# Side-chain swaps in a minibinder against a DUF1844 protein

A lone tryptophan marks the largely helical binding site on the target, a DUF1844 domain-containing protein from Armatimonadota. The binder has 63 residues and meets the site mainly through two helices.

Target sequence: MSEDSTQGEKEHVSVYTVIMAMVDQMSAIAWQKMGLQPDMFTGNVAVDLSEAKVAIDVTTHLATFLEPHLDEDDKRRLGNLIRDLRVNFVGIGKEANA

Starting binder: LKKLSKKGKSAVTVNLESFLDRLDEYQEISKKSPNPKSEIMKVIDARHKKALSSVNGDFLINQ

A model of the two together, with the target as the first chain:
Amino acid sequence: MSEDSTQGEKEHVSVYTVIMAMVDQMSAIAWQKMGLQPDMFTGNVAVDLSEAKVAIDVTTHLATFLEPHLDEDDKRRLGNLIRDLRVNFVGIGKEANA
Amino acid sequence: LKKLSKKGKSAVTVNLESFLDRLDEYQEISKKSPNPKSEIMKVIDARHKKALSSVNGDFLINQ
Repeated sequence: MSEDSTQGEKEHVSVYTVIMAMVDQMSAIAWQKMGLQPDMFTGNVAVDLSEAKVAIDVTTHLATFLEPHLDEDDKRRLGNLIRDLRVNFVGIGKEANA
Repeated sequence: LKKLSKKGKSAVTVNLESFLDRLDEYQEISKKSPNPKSEIMKVIDARHKKALSSVNGDFLINQ
């Protein structure tokens, strides 16, 4: 009897699953740091554009590792997500200066 | 390790739990879906579109 048989289907976590969770989390942080969603810990709205930019840039870099493994529709979804973050980042930056 | 708090969770703990909830969700999809990357991308996209819709209204209007 193999005592590893219950462990033989070991729960493996693909690095791509982790990267997708990182994209999801980092983009949420980007929205929060732009002041467009409440902070997940405090529930308050506050703007920190320097951290928002970091979050967007990290999301973009993570996406480059996903894109070779996605079909055309999913590449477009991911690209649109990044573009929408950047468009809103620019818009918030203009409003903060106005 | 002794920093655990059942009620007064730190900001670090809240952020970690949020990430782990996403990872758990996506790991469950990976176990059950024949095409997990695409299914997960659709979940991410749906959450993104909801966030965008609530922020600035319809993106098409801002052209």

All structures and outcomes here come from computed models of the interface, not from measurements. Each candidate swaps binder residues in the current lead, initially the starting design, and is compared with that lead.

## Arginine 47 to isoleucine

Swapping arginine 47 to isoleucine leaves predicted affinity about level. On the binder's second helix, Arg47 forms a salt bridge with target Asp24, which the uncharged isoleucine only grazes. The bridge appears dispensable, but the lead stays as it is.

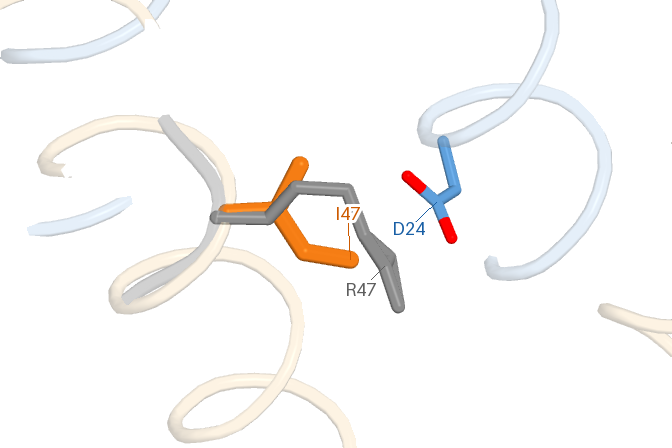
Arginine 47 (gray, old) to isoleucine (orange, new), beside target Asp24 (blue). In every panel, a dashed line is a polar contact in that particular model; some don't hold up in repeat predictions, and the text doesn't count them.

## Lysine 9 to glutamate, lysine 42 to glutamate

Together, lysine 9 to glutamate and lysine 42 to glutamate are computed to be neutral. Loop position 9 only brushes target Phe41 either way. On the second helix, Glu42 removes a like-charge pairing with target Arg77 but hardly reaches it, so no salt bridge forms. Neither swap is kept.

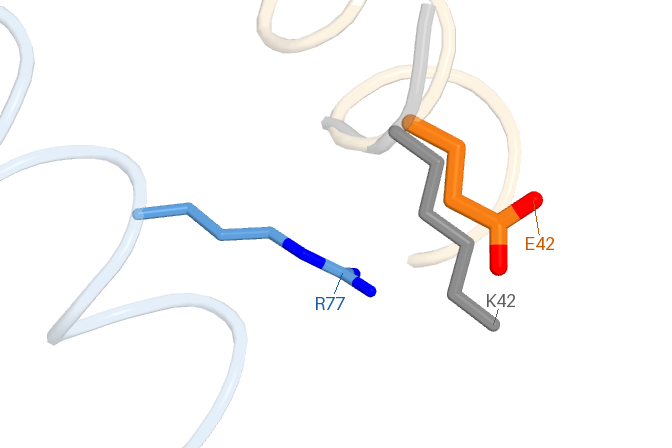
Lysine 42 to glutamate, near target Arg77.

## Leucine 52 to valine

Predicted binding holds steady with leucine 52 to valine. Leu52, on the second helix, rests against target Asp84; valine keeps that contact and adds target Trp31. The added contact brings no evident benefit, and leucine stays.

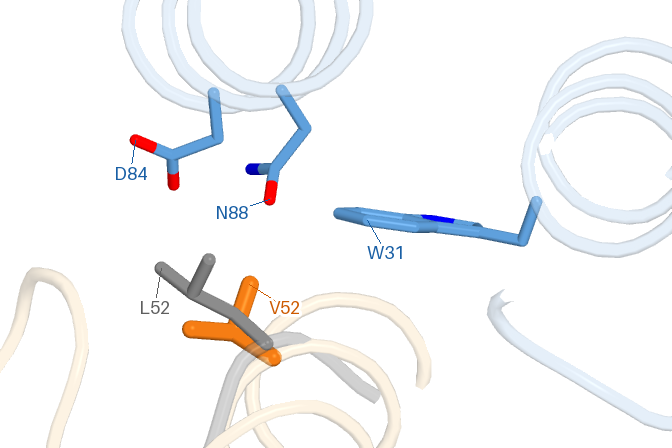
Leucine 52 to valine, with target Trp31, Asp84 and Asn88.

## Arginine 22 to glutamine, lysine 37 to arginine

Combining arginine 22 to glutamine with lysine 37 to arginine gives a predicted loss. On the first helix, Arg22 forms a salt bridge with target Asp24 and a hydrogen bond with target Gln25; glutamine retains neither. On the second, Arg37 keeps lysine's contacts with target Tyr16, Met20 and His69. Position 22 is the likelier cause, though it is not tested alone, and the pair is dropped.

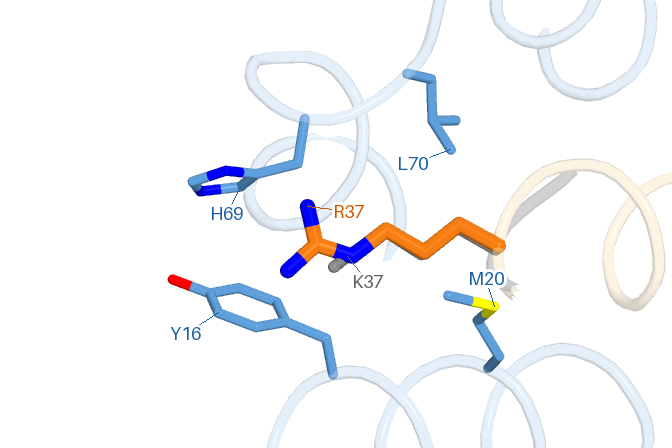
Lysine 37 to arginine, with target Tyr16, Met20, His69 and Leu70.

## Leucine 52 to methionine

Leucine 52 to methionine makes little predicted difference and is set aside. Like valine, methionine touches target Trp31 as well as Asp84, while binder His48 trades target Trp31 for Asn80. Position 52 seems to accept nonpolar side chains of various shapes.

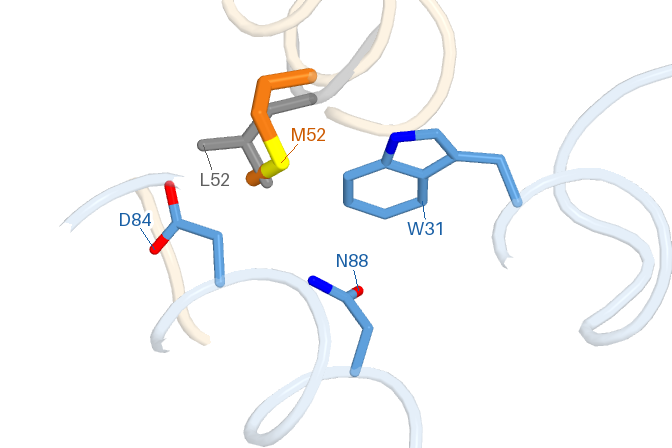
Leucine 52 to methionine, with target Trp31, Asp84 and Asn88.

## Lysine 37 to tyrosine

The swap of lysine 37 to tyrosine is computed to be neutral. The ring preserves contact with target Tyr16, Met20 and His69, and tyrosine adds a hydrogen bond to target Ser14. Covering this patch may matter more than carrying a charge. Lysine remains in the lead.

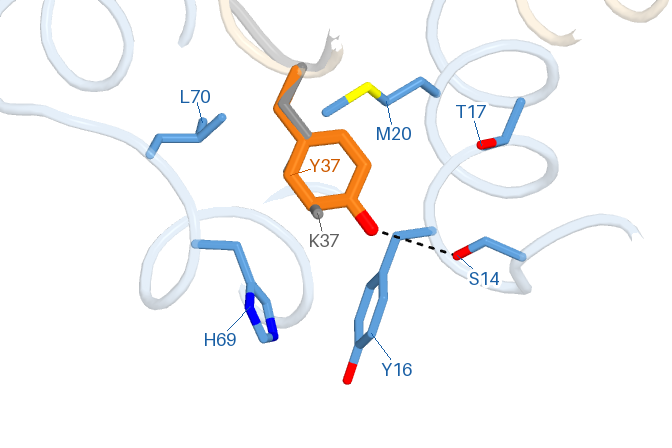
Lysine 37 to tyrosine, with target Ser14, Tyr16, Met20 and His69.

## Asparagine 15 to arginine, phenylalanine 59 to methionine

Predicted affinity scarcely moves with asparagine 15 to arginine and phenylalanine 59 to methionine. On the first helix, Arg15 retains a backbone hydrogen bond to target Gln25 and adds a hydrogen bond to target Gln32 and a salt bridge to Asp39. Met59, on the third helix, only skims target Leu36. The cost of stripping water from charged groups may offset the new bonds. Neither swap advances.

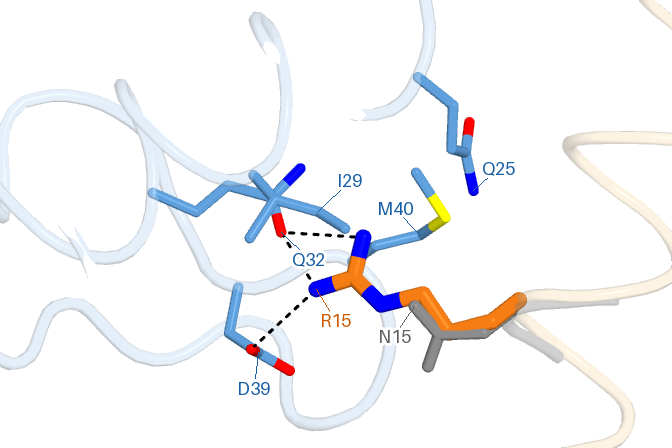
Asparagine 15 to arginine, with target Gln25, Gln32, Asp39 and Met40.

## Leucine 23 to glutamate, aspartate 45 to glutamate

Leucine 23 to glutamate with aspartate 45 to glutamate is predicted to diminish binding. Leu23, on the first helix, covers target Thr17, Val18 and Ala21, whereas glutamate hardly meets them. On the second helix, Glu45 preserves the salt bridge to target Arg77. A charge on a mostly nonpolar patch plausibly explains the loss, although Glu45 may contribute. Both swaps are discarded.

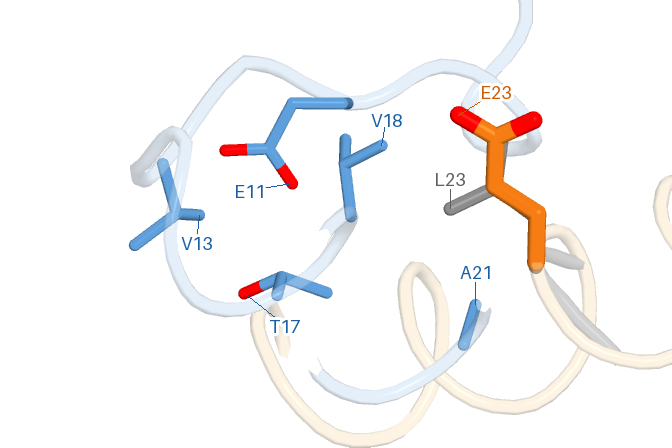
Leucine 23 to glutamate, with target Thr17, Val18 and Ala21.

## Arginine 47 to asparagine

Arginine 47 to asparagine yields neither a predicted gain nor a loss. A hydrogen bond replaces the salt bridge to target Asp24, and binder Asp45 loses its bridge to target Arg77. As with isoleucine, position 47 appears not to need a charge. The lead is unchanged.

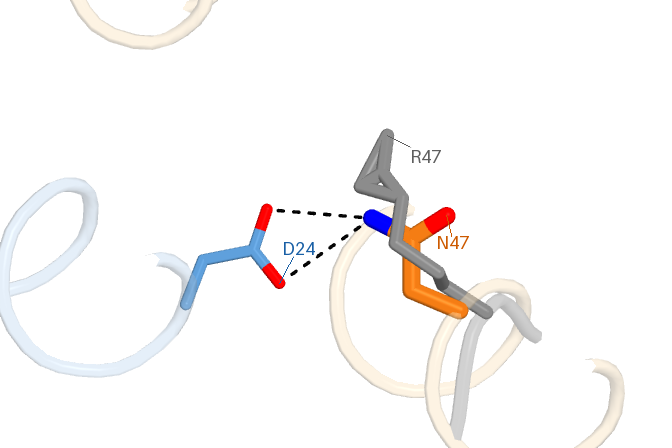
Arginine 47 to asparagine, beside target Asp24.

## Serine 10 to threonine, tyrosine 26 to phenylalanine

Serine 10 to threonine with tyrosine 26 to phenylalanine produces a predicted gain, and this candidate becomes the current lead. Loop position 10 stays at the fringe of target Phe41. On the first helix, Phe26 keeps the ring against target Met20, Ala21 and Asp24 but gives up the hydroxyl's hydrogen bond to Asp24. Binder Arg22 gains a hydrogen bond to that aspartate's backbone. A less polar ring may suit this surface, but neither swap is isolated.

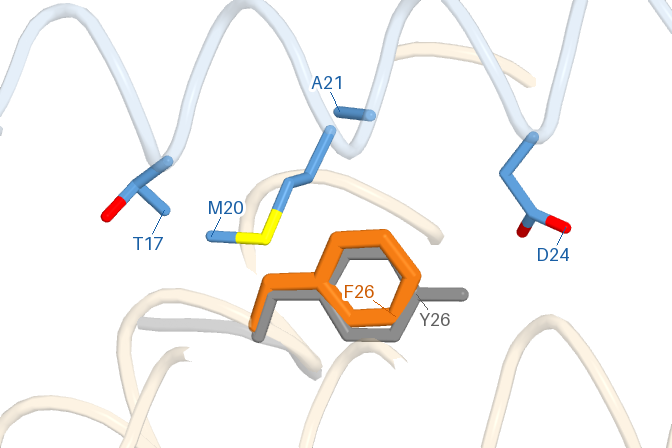
Tyrosine 26 to phenylalanine, with target Met20, Ala21 and Asp24.

## Histidine 48 to arginine

With histidine 48 to arginine, predicted binding is essentially unchanged. On the second helix, a hydrogen bond to target Asp84 becomes a salt bridge, and contact shifts from target Trp31 to Asn80 while Leu81 is retained. Binder Asp45 also loses its bridge to target Arg77. These changes may cancel, and histidine stays.

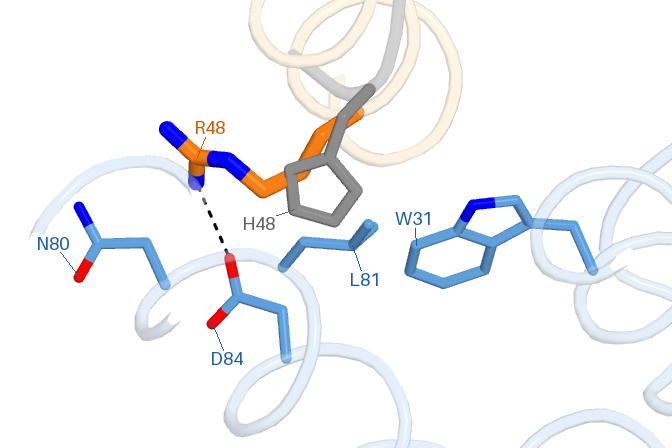
Histidine 48 to arginine, with target Trp31, Asn80, Leu81 and Asp84.

## Phenylalanine 19 to glutamine

Phenylalanine 19 to glutamine is computed to be unfavorable and is dropped. From the first helix, the ring lies across target Ala21, Met22 and Gln25; glutamine holds only Gln25. The loss probably reflects the missing hydrophobic contact with the alanine and methionine.

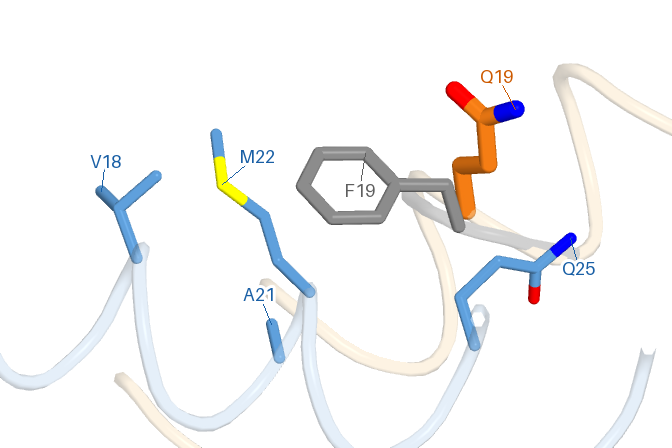
Phenylalanine 19 to glutamine, with target Ala21, Met22 and Gln25.

## Threonine 10 to glycine, aspartate 45 to glutamate

Predicted affinity decreases with threonine 10 to glycine and aspartate 45 to glutamate, so neither is retained. Position 10 still skims target Phe41, and the salt bridge to target Arg77 survives, leaving the loss unexplained by contacts. Glycine may loosen the loop, but both candidates carrying Glu45 fare worse, so either swap could be responsible.

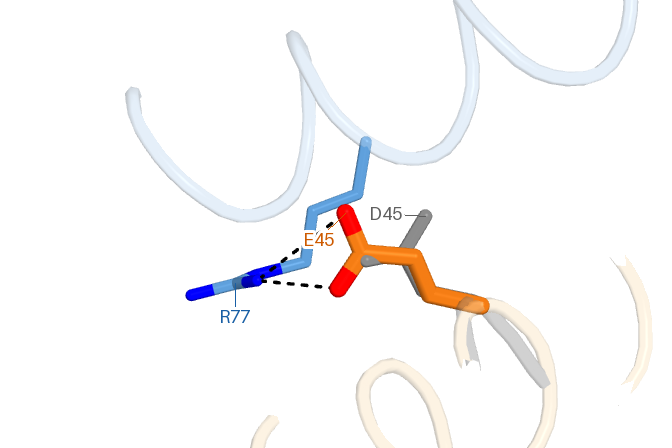
Aspartate 45 to glutamate, beside target Arg77.

## Phenylalanine 26 to threonine, glutamine 27 to tyrosine

Phenylalanine 26 to threonine with glutamine 27 to tyrosine causes a large predicted loss. The small threonine keeps target Ala21 but loses Met20 and Asp24. Tyr27 still meets target Val13 but lacks glutamine's hydrogen bond to the backbone of target His12. Binder Arg22, Leu23 and Lys37 also shed contacts, suggesting that the pair unsettles this whole region. Neither swap is kept.

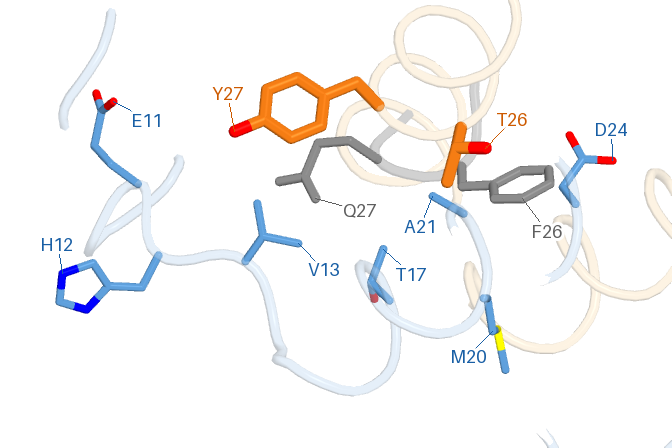
Phenylalanine 26 to threonine and glutamine 27 to tyrosine, with target His12, Val13, Met20, Ala21 and Asp24.

## Serine 5 to asparagine

Serine 5 to asparagine is predicted to boost binding and joins the current lead. Ser5, in the binder's opening loop, has no stable contact with the target. Asparagine rests against target Phe41 and forms a hydrogen bond with its backbone, so the longer polar side chain probably anchors a loose segment.

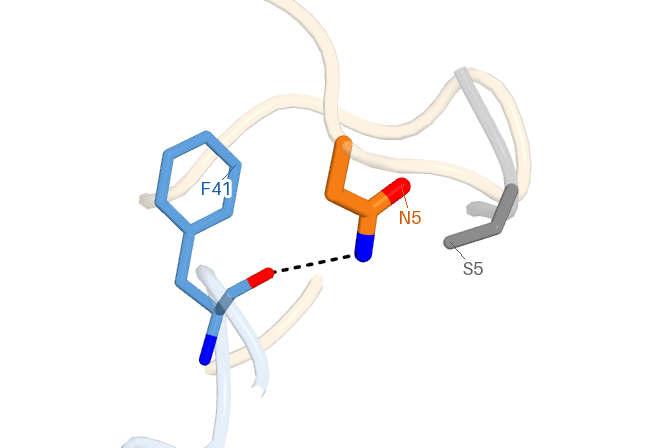
Serine 5 to asparagine at target Phe41, with the old binder laid onto the new pose.

## Lysine 3 to proline, valine 14 to alanine

A predicted loss follows lysine 3 to proline with valine 14 to alanine, and the pair is dropped. Loop position 3 remains peripheral to target Phe41. On the first helix, Val14 touches target Met40 and Phe41, but alanine reaches only Phe41. Reduced hydrophobic contact is a likely cause, though proline could also constrain the loop.

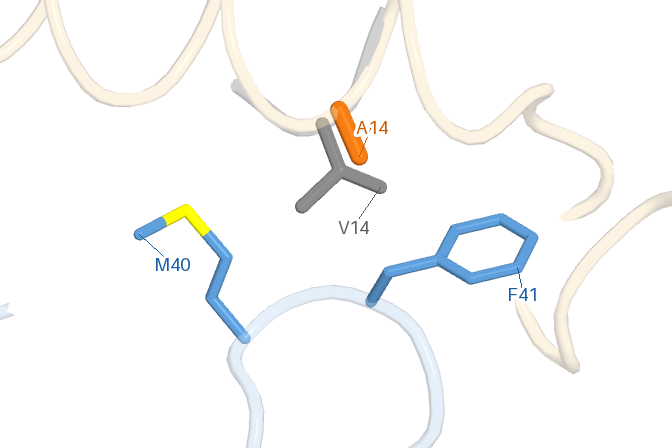
Valine 14 to alanine, with target Met40 and Phe41.

## Valine 55 to alanine

Valine 55 to alanine leaves predicted affinity much the same. Both side chains meet target Trp31 and Leu36 from the second helix, so a methyl group appears sufficient here. The lead keeps valine.

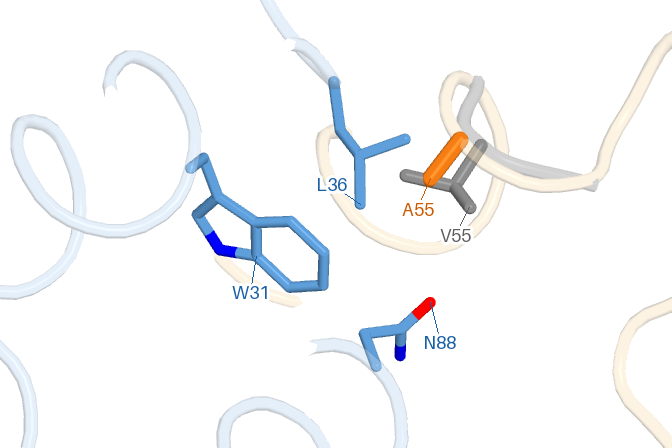
Valine 55 to alanine, with target Trp31, Leu36 and Asn88.

## What the target wants from a binder

The best design carries serine 5 to asparagine, serine 10 to threonine and tyrosine 26 to phenylalanine. Its interface is modelled with confidence and represents a large predicted gain over the start.

Final binder: LKKLNKKGKTAVTVNLESFLDRLDEFQEISKKSPNPKSEIMKVIDARHKKALSSVNGDFLINQ

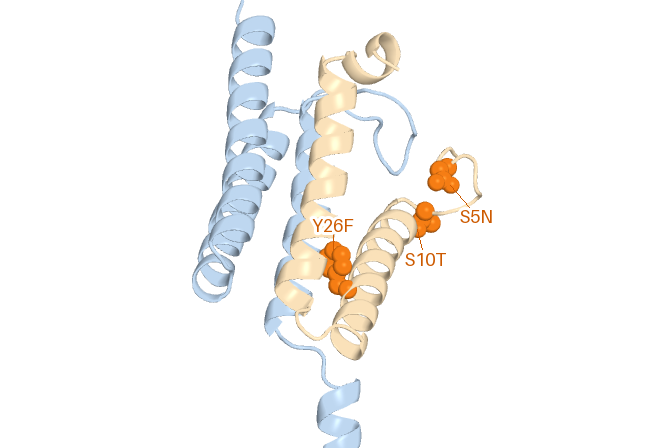
The final complex, with the target pale blue, the binder pale orange and side chains that differ from the start as orange spheres.

The predictions favor a hydrophobic face on the binder's first helix: Phe19, Leu23 and Phe26 over the target surface from Thr17 to Gln25, and Val14 against target Met40 and Phe41. They also favor well-placed polar partners: binder Asn5 for the target's Phe41 backbone, Arg22 for its Asp24 and Gln25, and Gln27 for its His12 backbone. Only positions 5 and 19 among these are tested singly.

The second helix appears more permissive, tolerating varied side chains at 37, 47, 48 and 52 and a smaller one at 55. Its untested Ile40, Met41 and Ile44 supply nonpolar contact around target Met20, Leu70 and Leu78. Added salt bridges bring no predicted gain in these candidates. The predictions argue against shrinking the first helix's hydrophobic residues, making them polar or removing the charge at 22 and, more tentatively, against glycine at 10 or glutamate at 45.